# Side-chain substitutions in a minibinder against pyruvate kinase

A leucine near the end of the target's C-terminal helix lay where a helix and the sheet of the starting minibinder met. Farther along the site, nonpolar side chains gave way to strands and loops rich in acidic residues. The target came from a Bacillaceae pyruvate kinase and may represent a single domain of the enzyme.

Target sequence: MRNGVYTIDSIEKGQAKLLWREDESVEELMPIEKLGDAAKEGDLVRIESSETDVKIEFLKEETESIKEKIKAIKEQLLKRNQ

Starting binder, 87 residues: MRRRYRLRIRVPAADSPEERRRAAKRAARAARARFREEFDIDFLRALAEQAIDLILEAPPDVDPVVEIVVEKDDGEPIRLAQEIRYQ

Backbone model:
Amino acid sequence: MRNGVYTIDSIEKGQAKLLWREDESVEELMPIEKLGDAAKEGDLVRIESSETDVKIEFLKEETESIKEKIKAIKEQLLKRNQ
Amino acid sequence: MRRRYRLRIRVPAADSPEERRRAAKRAARAARARFREEFDIDFLRALAEQAIDLILEAPPDVDPVVEIVVEKDDGEPIRLAQEIRYQ
């Protein structure tokens, strides 16, 4: 799988769908067991793949930063007459 | 120069809330892909999440259509508007 940052787009039936942030047409399916039970939709993860290993790092600060950005945009949409 | 972009998402009536959510997410991803060169990925994700929220509030036996309009005018903040209709 391609190295880089992915967004967890959905988790269904024990599988997480990961979207590559450089091009979201690149999708990867990953068993939730590999991500762990703390994984949630919207989380950002860095994946580094080698011949023998896949390293997964949860990007907690980046995830929270993006959540705040998204919240602000959604609030702007709700303020239709402002 | 003022430019206007329309992000339009239509979702058919679904047998369950779960199916509606999946269909809305598919439609929203397709809509984001059309504008990926024009806007930041997280900006588009925010618009998509708002559109999905509106779709999921629709009555179960209708085809909701959400339209989000983005206006860019040089030197001005981006302006946003949204509308939902039931077909």

All structures and outcomes here were computed, and none was confirmed by experiment. Each mutant carried one substitution in the binder and was compared with the template, the best design up to that point.

## A33L

Ala33, in the binder's first helix, made no steady contact with the target. Replacing it with leucine was expected to enhance affinity, and the mutant became the template.

Leu33 packed against target Glu24 and Ser25, probably covering surface that alanine was too short to reach. Binder Arg45 also gained a contact with target Thr7 and salt bridges to Asp9 and Glu24, while binder Ile78 lost a backbone hydrogen bond to target Gln76.

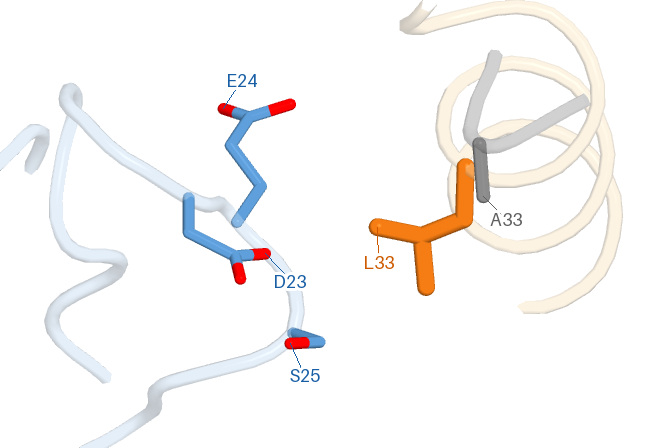
A33L beside target Asp23, Glu24 and Ser25, with the old side chain gray, the new one orange and target residues blue. Here and below, any dashes link polar atoms that lie close in one sampled model; the description keeps to bonds found in a majority of the models.

## I41R

Ile41, in the second helix, rested against target Arg21 and Glu24. Arginine here was expected to reduce affinity sharply.

Arg41 still touched target Arg21 and hydrogen-bonded to its backbone, but this put two positive charges close together, and the packing on Glu24 disappeared. Several contacts elsewhere went too, including a salt bridge to target Glu41. Repulsion and lost nonpolar packing probably outweighed the new bond.

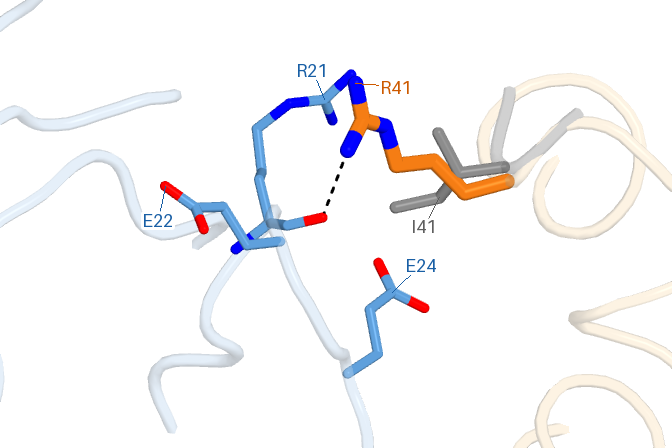
I41R with target Arg21, Glu22 and Glu24.

## I78L

Ile78, in the third strand, had no steady target contact in the template. With leucine in its place, expected affinity stayed about the same, so the template was kept.

Leu78 formed a backbone hydrogen bond to target Gln76. Such a bond needs no particular side chain, and it apparently added little.

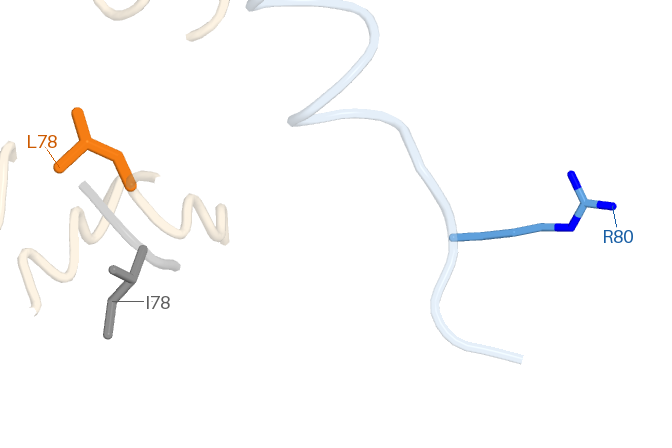
I78L near target Arg80.

## A46G

Ala46, in the second helix, packed against target Ile70 and Ile73. Trimming it to glycine was expected to enhance affinity, making A33L/A46G the new template.

Gly46 only grazed target Ile70, Ile73 and Lys74. Binder Glu49 gained packing on target Ile70, while binder Gln50 lost its contact with Lys74. Glycine usually destabilizes a helix, but removing the methyl group may have let the two helices settle together more comfortably. The contacts alone did not explain the gain.

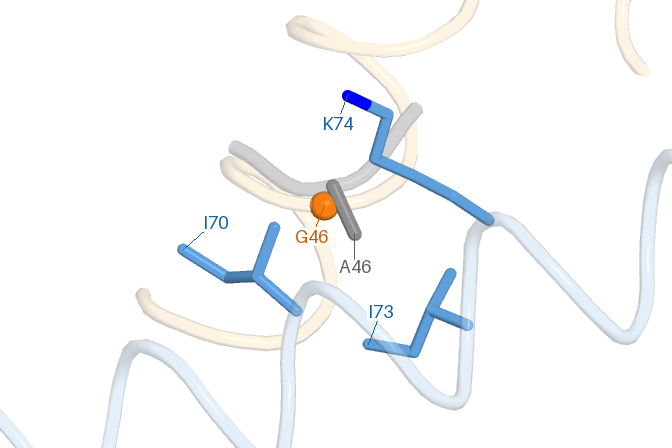
A46G facing target Ile70, Ile73 and Lys74.

## F43Q

Phe43, also in the second helix, lay against target Ile73. The glutamine mutant was expected to reduce affinity and was set aside.

Gln43 hardly reached that isoleucine. An aromatic ring offers a broad face to a branched hydrocarbon, which a flexible amide probably could not replace. A salt bridge gained between binder Asp42 and target Lys69 did not make up the difference.

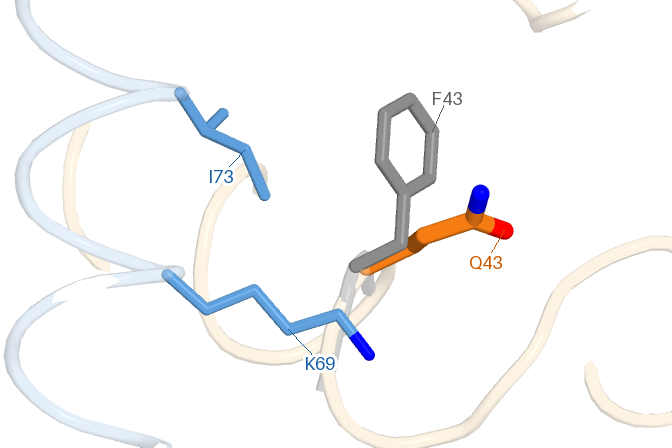
F43Q with target Lys69 and Ile73.

## R10A

Arg10, in the first strand, had no lasting contact with the target. Shortening it to alanine left expected affinity essentially unchanged.

Ala10 made no steady contact either, so the position seemed to lie outside the interface. The template retained its arginine.

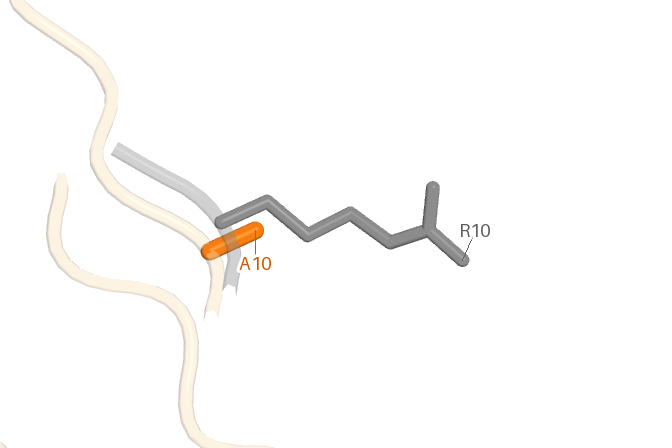
R10A, with no target residue close enough to be drawn.

## E49Y

Glu49, in the second helix, packed on target Ile70 and formed a salt bridge with Lys74. Tyrosine was expected neither to enhance nor to reduce affinity appreciably, and it was not adopted.

Tyr49 kept the packing but gave up the salt bridge. The ring may have compensated, or the ion pair may have been worth little, as is common where water competes for charges.

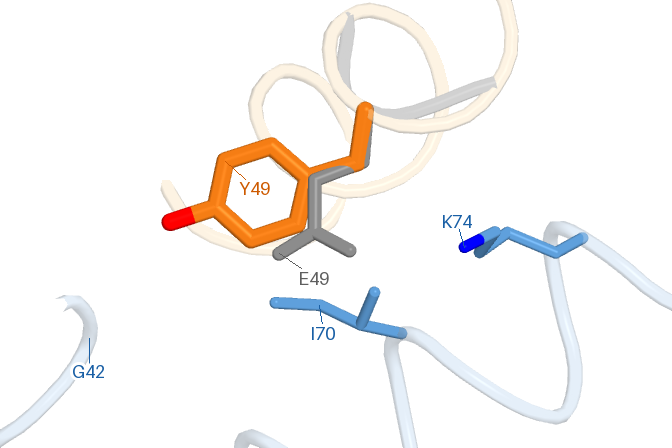
E49Y among target Gly42, Ile70 and Lys74.

## L80Q

Leu80, in the third strand, packed against target Gln76 and Leu77. A large reduction in affinity was expected when glutamine took its place.

Gln80 still touched Leu77 and now hydrogen-bonded to Gln76. An amide must shed water to enter an interface, so the new bond probably repaid little of the close nonpolar fit that leucine had provided.

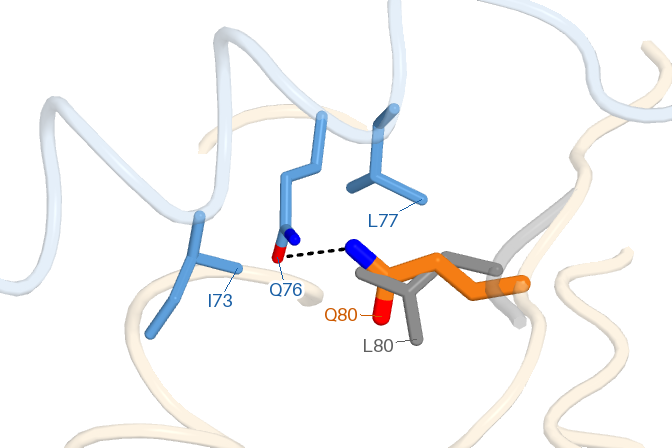
L80Q against target Ile73, Gln76 and Leu77.

## R79D

Arg79, in the same strand, had no steady partner on the target. Reversing its charge with aspartate had little effect on expected affinity, and the template stood.

Asp79 formed a salt bridge with target Arg80, and binder Ala81 packed on that residue too. However, binder Gln82 lost its backbone hydrogen bond to target Asn81, so gains and losses may have cancelled.

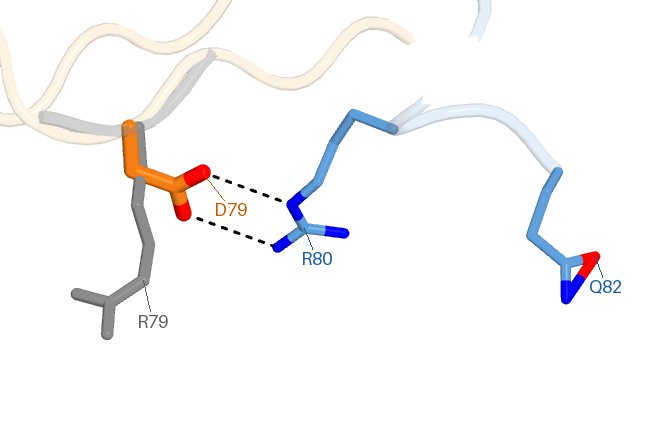
R79D near target Arg80 and Gln82.

## L33M

The template's Leu33 packed against target Glu24 and Ser25. Methionine was expected to give comparable affinity, so leucine stayed.

Met33 covered the same residues, although binder Arg29 lost some neighboring contacts. The position seemed to need a nonpolar side chain with enough reach, whether branched or not.

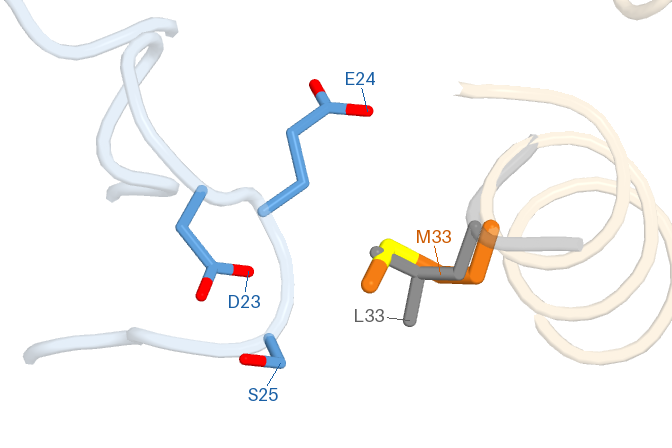
L33M beside target Asp23, Glu24 and Ser25.

## Q82M

Gln82, in the binder's third strand, touched target Leu77 and made a backbone hydrogen bond to Asn81. Expected affinity held steady with methionine, which was not carried forward.

Met82 packed on both residues without that bond. The two side chains are similar in length, and either may have covered this edge of the site adequately.

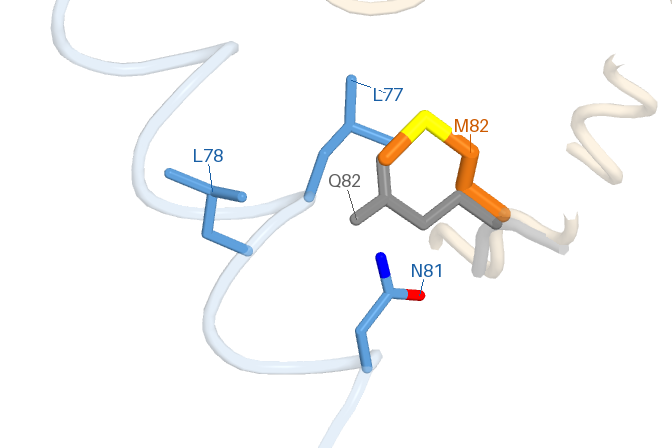
Q82M with target Leu77, Leu78 and Asn81.

## R45P

Arg45 reached from the second helix to touch target Thr7 and form salt bridges with Asp9 and Glu24. Proline was expected to reduce affinity drastically.

The mutant could not be placed reliably on the target, so its contacts were unknown. Proline removed the positive charge and, lacking a backbone amide hydrogen, may also have distorted the helix. The two effects could not be separated.

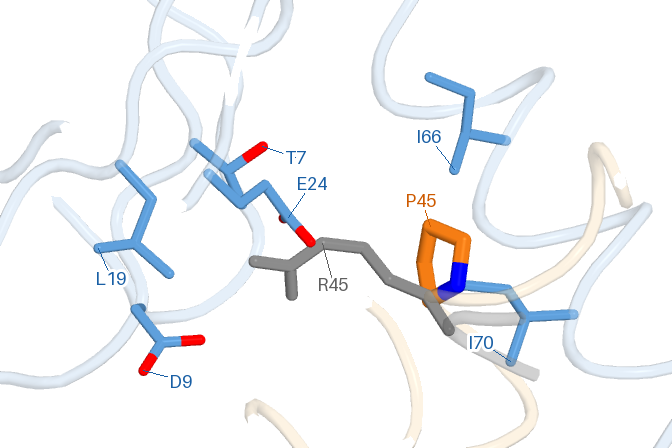
R45P laid onto the template's pose, with target Thr7, Asp9, Leu19, Glu24, Ile66 and Ile70.

## L80I

Leu80, packed against target Gln76 and Leu77, was next exchanged for its isomer isoleucine. This was expected to reduce affinity, though less severely than glutamine had.

Ile80 touched the same residues, so the contacts did not account for the loss. Isoleucine branches closer to the backbone and may have fitted less snugly, suggesting that shape mattered here as well as hydrophobicity.

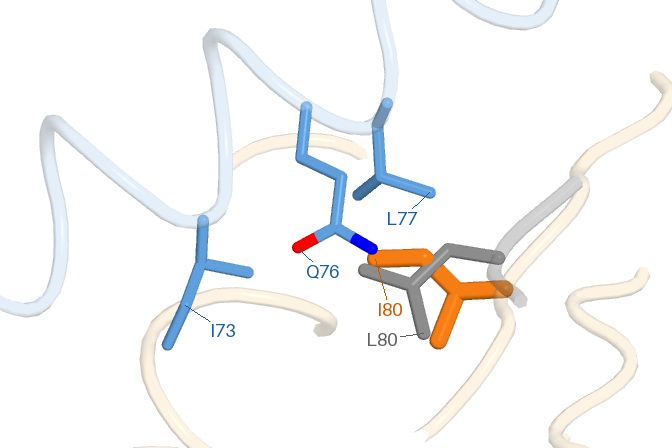
L80I against target Ile73, Gln76 and Leu77.

## F43Y

Phe43, whose ring lay on target Ile73, gained a hydroxyl group in this mutant. No appreciable change in affinity was expected, and phenylalanine remained.

Tyr43 preserved the packing on Ile73. Set beside the glutamine result, this suggested that the ring supplied the useful contact and that a polar tip was tolerated.

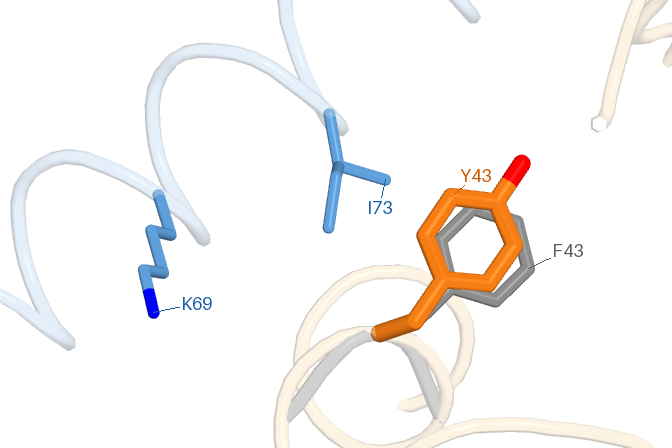
F43Y with target Lys69 and Ile73.

## Q50E

Gln50, in the second helix, packed on target Leu77 and Leu78. Glutamate, nearly identical in shape, was expected to reduce affinity.

Glu50 kept the contact with Leu77 but lost Leu78. A carboxylate holds water more tightly than an amide does and was probably less suited to lying against leucines.

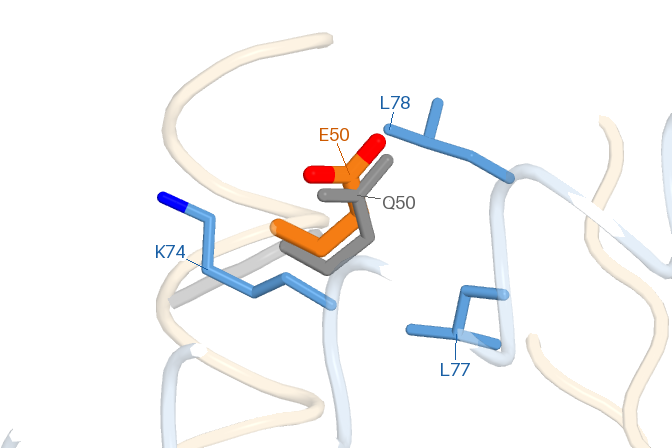
Q50E facing target Lys74, Leu77 and Leu78.

## R29L

Arg29, in the first helix, packed on target Leu19 and Glu27, formed a salt bridge with Glu27 and hydrogen-bonded to the backbone of Glu24 and Ser25. It also sat near the like charge of target Lys17. Leucine left expected affinity about level and was not adopted.

Leu29 touched only target Leu19, and binder Arg45 shifted from target Thr7 and Asp9 toward Ile70. Relief of repulsion and nonpolar packing may have balanced the lost polar bonds.

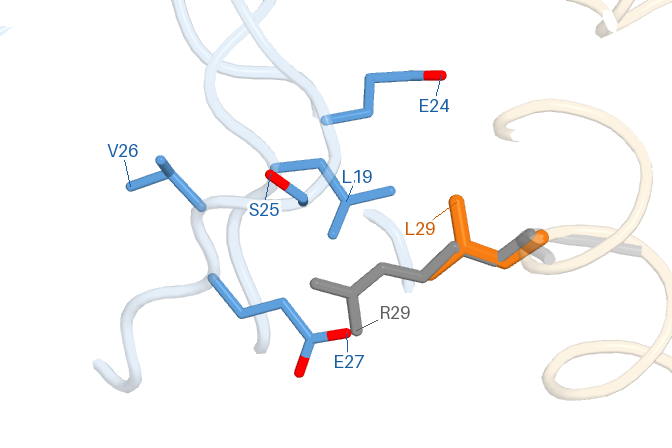
R29L with target Leu19, Glu24, Ser25, Val26 and Glu27.

## The resulting design

The best design overall was A33L/A46G. It had a confidently modelled interface and was expected to enhance affinity greatly over the starting binder.

Final sequence: MRRRYRLRIRVPAADSPEERRRAAKRAARAARLRFREEFDIDFLRGLAEQAIDLILEAPPDVDPVVEIVVEKDDGEPIRLAQEIRYQ

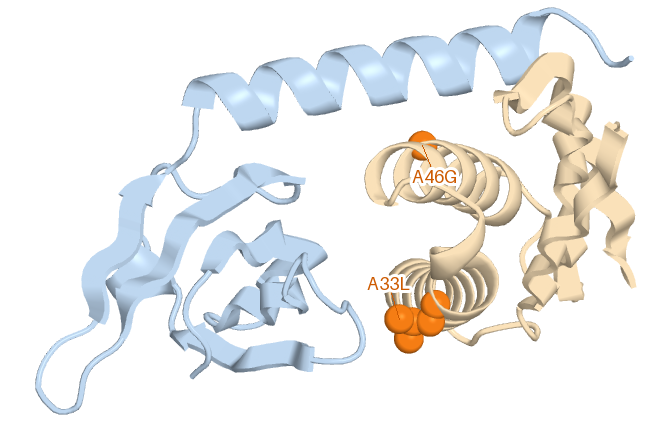
The whole final complex, with the target pale blue, the binder pale orange and the substituted positions 33 and 46 as orange spheres.

## What the predictions favored

Along the target helix, the predictions favored binder Leu80 against Gln76 and Leu77, an aromatic ring at position 43 against Ile73, and neutral Gln50 against Leu77 and Leu78. Glycine was preferred to alanine at position 46, opposite target Ile70 and Ile73.

Toward the acidic region, they favored leucine or methionine at binder position 33 over target Glu24 and Ser25, nonpolar Ile41 beside target Arg21, and Arg45 reaching target Asp9 and Glu24, although only proline was tried in its place. Binder positions 10, 29, 49, 78, 79 and 82 tolerated the substitutions tested.

The changes to avoid were a positive charge at 41, a negative charge at 50, proline at 45, loss of the ring at 43, and a polar or differently branched side chain at 80. New hydrogen bonds and salt bridges did not rescue mutants that gave up well-fitted nonpolar packing.